# Fitting a minibinder to a GspE N-terminal domain

A surface that mixes helices, an exposed strand and charged loops poses a double chemical problem. A binder must cover nonpolar side chains while providing partners for any polar groups it buries. The site studied here belongs to a type II secretion system protein GspE N-terminal domain-containing protein from a Phycisphaerae bacterium. All structures and changes in binding described here were computed, and none was measured.

Target sequence: MVFRLDDAIAMANTSWKNRKQLRIGEILIEQGLLTVREVDEILLEQEAYKKPFGVIAEWLCGISVEAIEEAWATQYTQNAPAIDPSTYKPRKDAMLMMSSRQAWQFRCIPMNLEGNTLVLATTKNHIHRALKFATRVLCCPAYFVLTSDTKLAEALNEYYPLSSLGDANTTDQTMKALMQKLRFDRFKKVG

Starting 88-residue minibinder: MDLLELLRERFEPSDDDDGEYQAVVVLRSDDGREVTATVLDISFSPPERYNVWLRAGDDGPLVQFIASGSYPPEEIIEVIKEVAARLR

Computed backbone of the complex, before any changes:
């Protein structure tokens, strides 16, 4: 079965409740990275200069890019739907949007390309990596769904195996040697 | 025209913009339902990257996605309209 954007909309419609969604500033306050006063100063500056909250926060308060990206990932996961990837097979055209190297590097799997939207499966622990793919590499809208780390690893091994390059072939042996030089520990476990 | 300019051109601004959001606009369906689209710029450098939130009413269902400012903004808006029409 293929996960569709209509499934995500239906899940939001059937599971809606008054969900509190923390703003980026509130998340950073809870993490102890900013004070209420600092957030107020950032918001005032953002209004004056029309720059993203994170840019102003880094400039005025020295908060790292990584910390702000993690806060965005936290905000996203507050309302992201959860799926079991064993229920859904990645669609072939969606799979072509990522190489095996990219899927392992960014810890996400393209499940479906529906119109101009790519549905990406990842985990709460890895969505910060998956967001880097969506924001730095992908050039179409992306919708994230969440699974467990264990289920993501199983799906990565099944659909994006690094060992697929050559179990029974002399050319494949040369590629295995190259992959080993790149020090992919999971490559040895997977394949 | 970038995505924020196009949204502001096509839709009414919301009174609920609080400065952490780069644009907040209202979409109204034929049956009178309102969906608020909030577009947050999450980039540190060009091209812009947006987190798009679509919420029914003040506190109803939320759907969100990531969009690049280098992608055709008309196509991003068509996704926004499609989702908004289905959100309760």
């Amino acid at each position: 079965m293929v996960f569709r954007l209509d499934d995500a909309i239906a899940m939001a419609n059937t599971s809606w409740k008054n969900r509190k969604q923390l703003r980026i500033g509130e998340i950073l306050i809870e993490q102890g990275l900013l004070t209420v006063r600092e957030v107020d100063e950032i918001l005032l500056e953002q209004e004056a200069y029309k720059k993203p909250f994170g840019v102003i926060a880094e400039w005025l308060c020295g908060i790292s890019v990584e910390a702000i990206e993690e806060a965005w990932a936290t905000q996203y996961t507050q309302n992201a739907p959860a799926i079991d990837p064993s229920t859904y097979k990645p669609r072939k055209d969606a799979m072509l949007m990522m190489s095996s190297r990219q899927a392992w590097q960014f810890r996400c799997i393209p499940m479906n390309l529906e119109g101009n939207t790519l549905v990406l499966a990842t985990t709460k622990n890895h969505i910060h990596r998956a967001l880097k793919f969506a924001t730095r590499v992908l050039c179409c809208p992306a919708y994230f769904v969440l699974t467990s780390d264990t289920k993501l690893a199983e799906a990565l091994n099944e659909y994006y195996p690094l060992s697929s390059l050559g179990d029974a072939n002399t050319t494949d042996q040369t590629m295995k040697a190259l992959m080993q030089k790149l020090r992919f520990d999971r490559f040895k476990k997977v394949g | 025209m970038d995505l924020l300019e196009l949204l502001r051109e096509r839709f009414e601004p919301s009174d609920d913009d609080d400065g952490e959001y780069q644009a907040v606009v209202v979409l109204r369906s034929d049956d009178g339902r309102e969906v608020t689209a909030t577009v947050l710029d999450i980039s540190f450098s060009p091209p812009e990257r947006y987190n798009v939130w679509l919420r029914a009413g003040d506190d109803g269902p939320l759907v969100q996605f990531i969009a690049s400012g280098s992608y055709p903004p008309e196509e991003i808006i068509e996704v926004i309209k499609e989702v908004a029409a289905r959100l309760r």

Each round applied several swaps to the working design, the best binder so far, and was compared with it. Swaps always refer to the binder.

## Round 1: P46A/E48A

The loop swaps P46A/E48A were predicted to destabilize the complex, and were discarded. Neither position touched the target steadily before or after, so their contacts did not explain the loss. Elsewhere, binder E20 approached the like charge of target E47, and binder Y21 met target L43.

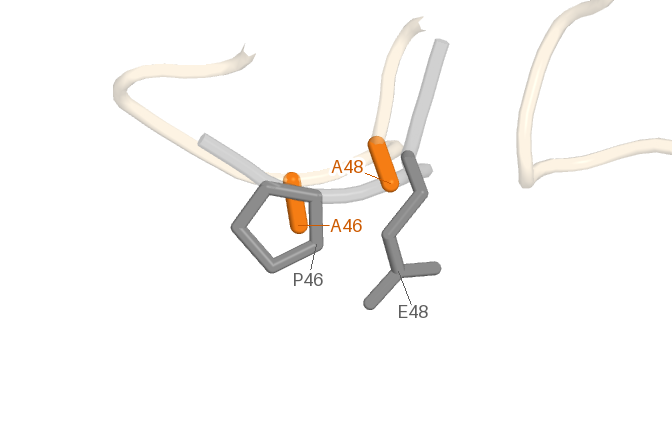
The P46A/E48A swaps, with old side chains gray and new ones orange; target residues, blue in these close-ups, are too distant to appear. These views use one predicted model apiece and draw its polar contacts as dashes; the text follows the consensus of the predictions, so the two can differ.

## Round 2: P46A/N51F/R86Q

With P46A/N51F/R86Q, predicted binding was weaker, and the starting design stayed. In the binder's second helix, R86 had formed a salt bridge with target D6 and lain against I9; neutral glutamine did neither. The binder took a different pose, in which strand position 51, formerly grazing target Q75 and Y76, placed phenylalanine against R101 and L162. A46 remained out of contact.

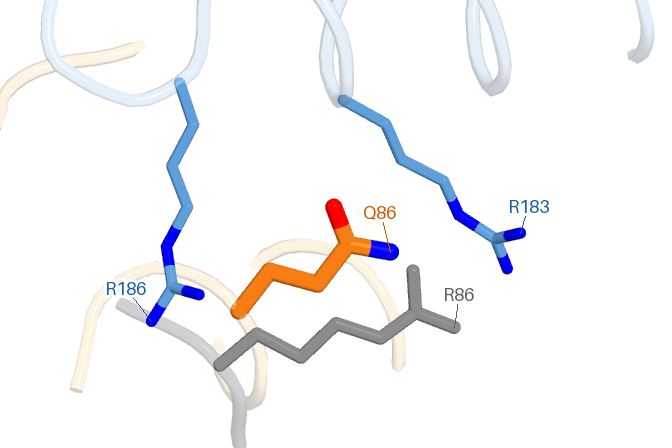
R86Q near target R183 and R186, with the old binder laid onto the new pose.

## Round 3: G19D/F44D

G19D/F44D was predicted to destabilize the complex severely and was dropped. Binder loop residue F44 had covered target G54, V55, V65 and I68, whereas aspartate found no steady partner. Burying a carboxylate against such a nonpolar patch is costly, making this swap the likelier cause. Binder D19, in another loop, only brushed target K50.

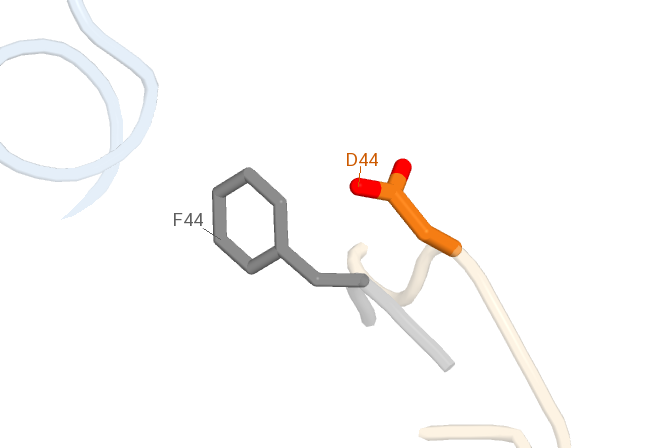
F44D, with the old binder laid onto the new pose and no target residue close enough to draw.

## Round 4: Q64F/R88Y

Predicted binding was far weaker with Q64F/R88Y, which was rejected. Q64, on the binder's fourth strand, had hydrogen-bonded to the backbone of target Y76, something a phenylalanine side chain cannot do. The binder's terminal R88 had rested against target N13, bonding through its own backbone. The variant could not be placed reliably, so its contacts were unknown.

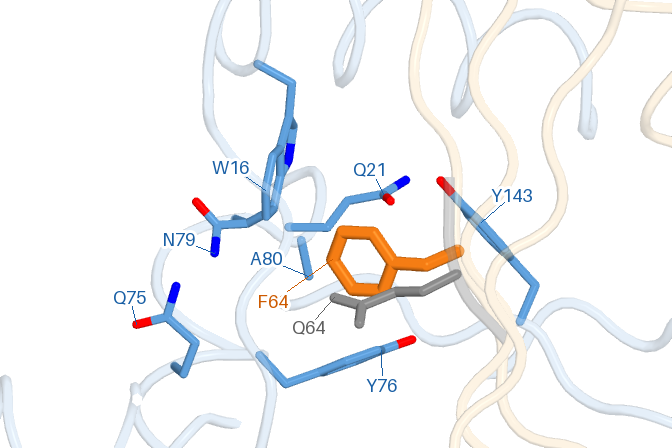
Q64F with target W16, Q21, Q75, Y76, N79, A80 and Y143.

## Round 5: I42S/V83Y

I42S/V83Y left predicted binding about the same and was not kept. Serine at loop position 42 still touched target W72, as isoleucine had. At helix position 83, tyrosine exchanged valine's contact with target I9 for L5 and T117. Both positions may be tolerant, although opposing effects could have cancelled.

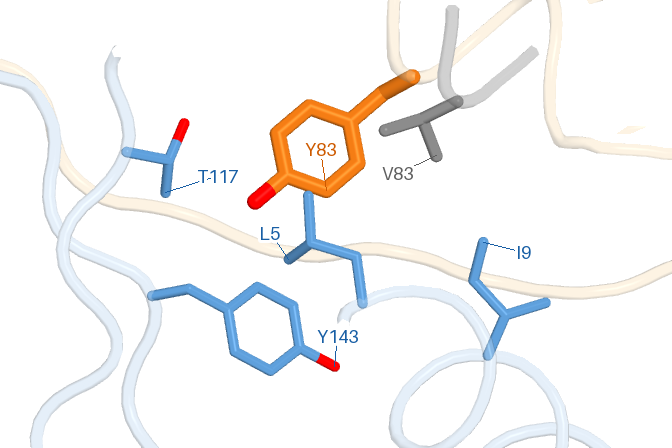
V83Y with target L5, I9, T117 and Y143.

## Round 6: P61M/Q64H/Y71M

P61M/Q64H/Y71M was predicted to be strongly destabilizing and was set aside. No dependable pose emerged. Binder strand residue P61 had lain against target A12, N13 and W16, while loop residue Y71 had hydrogen-bonded to target N116 and covered C139, C140 and P141. Methionine offers neither proline's rigidity nor tyrosine's hydroxyl. Binder Q64 and its bond to target Y76 were again involved, but the blame could not be apportioned.

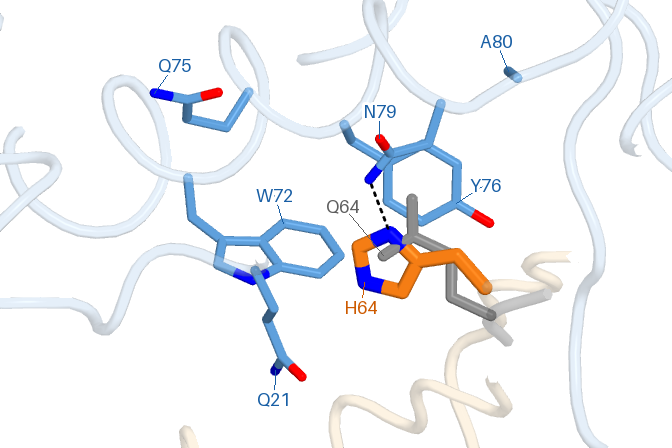
Q64H with target Q21, W72, Q75, Y76, N79 and A80.

## Round 7: I42L/E48A/S68P

I42L/E48A/S68P had little net effect on predicted stability, so the working design stood. On the fourth strand, S68 had scarcely reached target L138, whereas proline settled against C139 and C140. Binder L42 retained target W72, and A48 made no steady contact. As the pose shifted, binder F44 gained target I24 but lost G54 and V55, possibly offsetting the new packing.

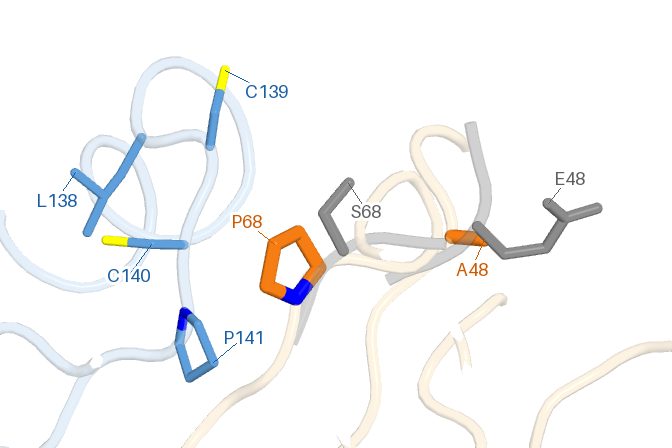
S68P and E48A with target L138, C139, C140 and P141.

## Round 8: D59G/E75Q/L87R

D59G/E75Q/L87R made predicted binding much weaker and was abandoned. Binder loop residues D59 and L87 had only skimmed the target, near W16/K17 and I9/A12/N13 respectively, as had helical E75 near N116. Afterward, G59 still grazed target K17, the other two had no steady partner, and binder R86 lost target I9. These small changes did not readily explain so large a loss.

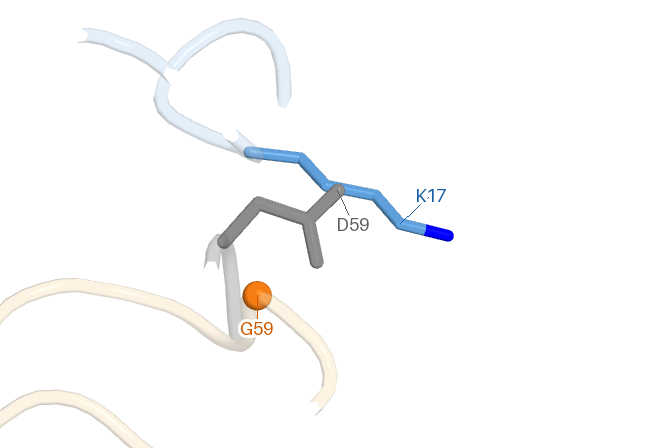
D59G near target K17, with the old binder laid onto the new pose.

## Round 9: G19D/S68P

G19D/S68P was predicted to stabilize the complex, and both swaps entered the working design. Binder P68 fitted against target C139, C140 and P141, a largely nonpolar loop suited to its ring. Position 19 had no steady contact as either residue. Proline was therefore the more plausible contributor, although it was never tested alone and had brought no net gain with its partners in round 7.

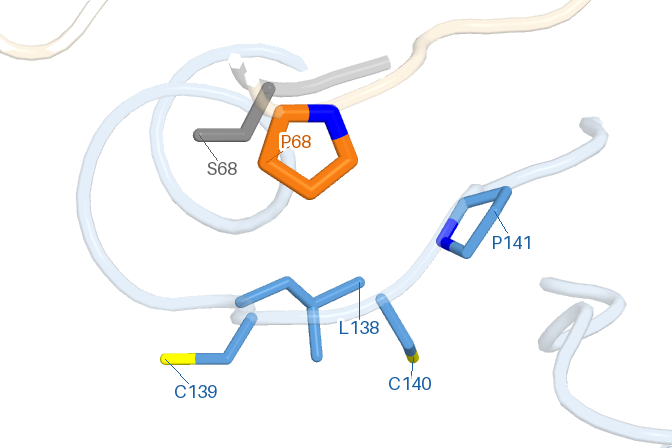
S68P with target L138, C139, C140 and P141.

## Round 10: E20D/Y21F/P68S

Predicted binding fell sharply with E20D/Y21F/P68S, and the working design was retained. Restoring serine gave up the packing on target C139 to P141 for glancing contact with A134 and T135. In the binder loop, F21 kept tyrosine's packing but lost its hydrogen bond to target Q46, and the shorter D20 barely reached target K50. The pose shifted, also breaking hydrogen bonds from binder R49 to target T135 and binder Y71 to target N116.

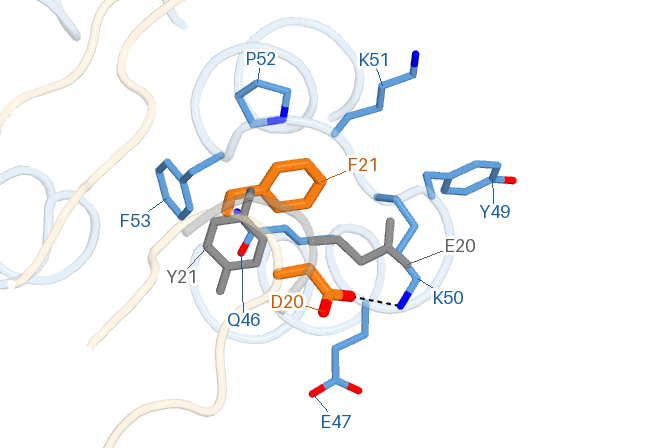
Y21F and E20D with target Q46, E47 and Y49 through F53.

## Round 11: E20D/S45A/P46A

With the loop swaps E20D/S45A/P46A, predicted binding was stronger, and all three were carried forward. Binder A45 placed its methyl group against target V65, where serine had made no steady contact; A46 remained free. Binder D20 left target K50 and approached E47, an apparently unfavorable pairing of charges, and binder Y21 lost its bond to target Q46.

Those costs may have been outweighed by the new packing, a salt bridge from binder D18 to target R23, and a hydrogen bond from binder N51 to target W72. No swap was isolated, and E20D and P46A had both appeared in losing combinations.

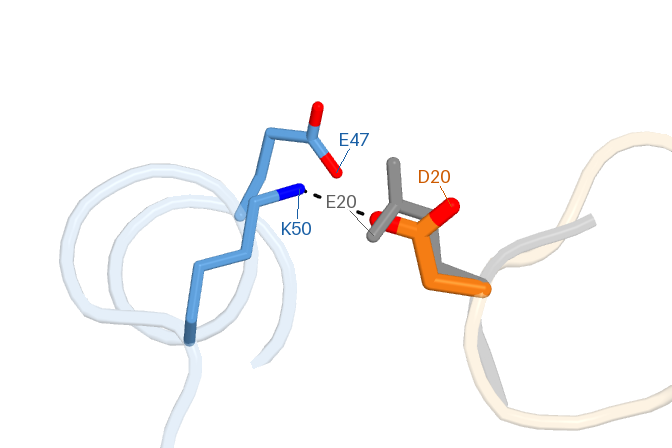
E20D near target E47 and K50, with the old binder laid onto the new pose.

## Round 12: E48A/R49G

E48A/R49G was predicted to destabilize the complex greatly and was not adopted. From the binder's third strand, R49 had hydrogen-bonded to the backbone of target A134, T135 and L138, where a helix ends. Arginine suits the exposed carbonyls typical of such sites. Glycine made no steady contact, and the pose changed. Since loop position 48 had no partner either way, losing arginine probably mattered more.

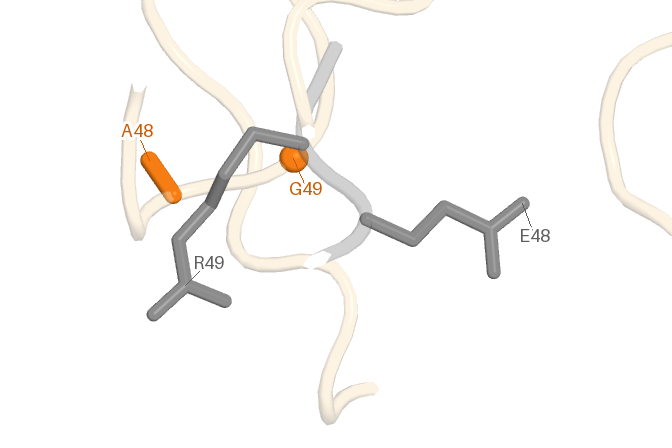
R49G and E48A, with the old binder laid onto the new pose and no target residue close enough to draw.

## Round 13: R55E/L62F/A67G

The strand swaps R55E/L62F/A67G gave far weaker predicted binding and were discarded. Binder R55 had donated hydrogen bonds to the backbone of target K17 and R19, a role glutamate cannot fill. In a different pose, E55 paired with target R101 instead. Binder F62 lost leucine's contact with target N79, and G67 lost alanine's light touch on target P141.

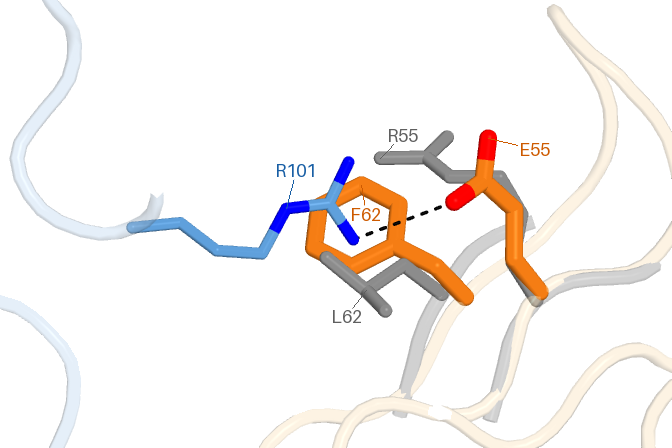
L62F and R55E near target R101, with the old binder laid onto the new pose.

## Round 14: V26R/E48A/N51F

Predicted binding was essentially unchanged by V26R/E48A/N51F, and the working design stayed. Binder N51 had bonded to target W72 and lain against Y76; phenylalanine instead met R101, W104 and L165 in another pose. Strand position 26 and loop position 48 remained out of contact. The tie thus said little about tolerance at the original site.

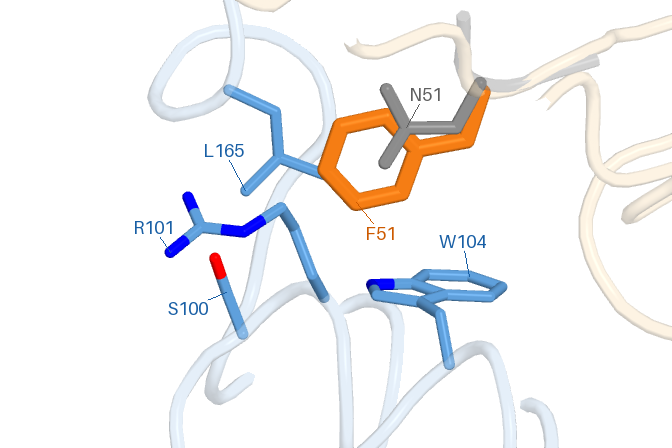
N51F with target S100, R101, W104 and L165.

## Round 15: E12G/N51L/P68S

E12G/N51L/P68S was predicted to be roughly neutral and was not carried forward. Again the pose differed: binder L51 left target W72 for R101 and L165, while S68 traded proline's packing for hydrogen bonds to target L182 and D185. Loop position 12 had no steady contact. Every variant with a nonpolar residue at 51 had relocated, suggesting that asparagine helped specify the site.

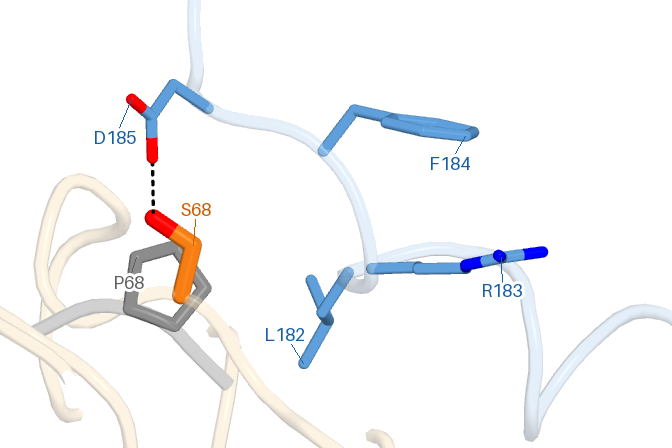
P68S with target L182, R183, F184 and D185.

## What the predictions favor

The best design came from round 11 and carried G19D/E20D/S45A/P46A/S68P. It had a confidently modelled interface and stronger predicted binding than the start.

Final sequence: MDLLELLRERFEPSDDDDDDYQAVVVLRSDDGREVTATVLDISFAAPERYNVWLRAGDDGPLVQFIAPGSYPPEEIIEVIKEVAARLR

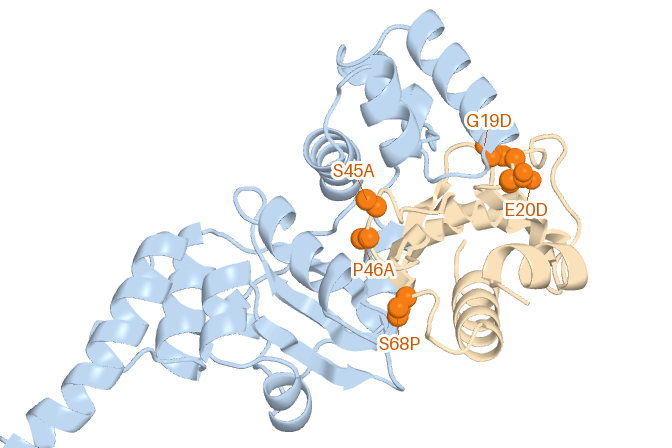
The final complex, with the target pale blue, the binder pale orange and side chains that differ from the start as orange spheres.

Because swaps came in groups, the preferences at individual positions are inferences. The predictions favor nonpolar side chains on the target's nonpolar patches: an aromatic ring at binder 44 against target I24, I68 and W72, alanine at 45 against target V65, and proline at 68 against target C139 to P141. Binder I66 anchors the middle, packing on target Y76 and F144 while pairing backbones with A142.

Around this packing, the predictions favor well-placed hydrogen-bonding groups. Binder R49 and R55 serve exposed target backbone, while binder N51, Q64 and Y71 engage target W72, Y76 and N116, respectively. Salt bridges join binder D18 to target R23 and binder R86 to target D6.

The changes to avoid are a carboxylate at 44, loss of arginine at 49 or 55, and replacement of Q64. Nonpolar residues at 51 also call for caution, since similar predicted binding can conceal a different binding site.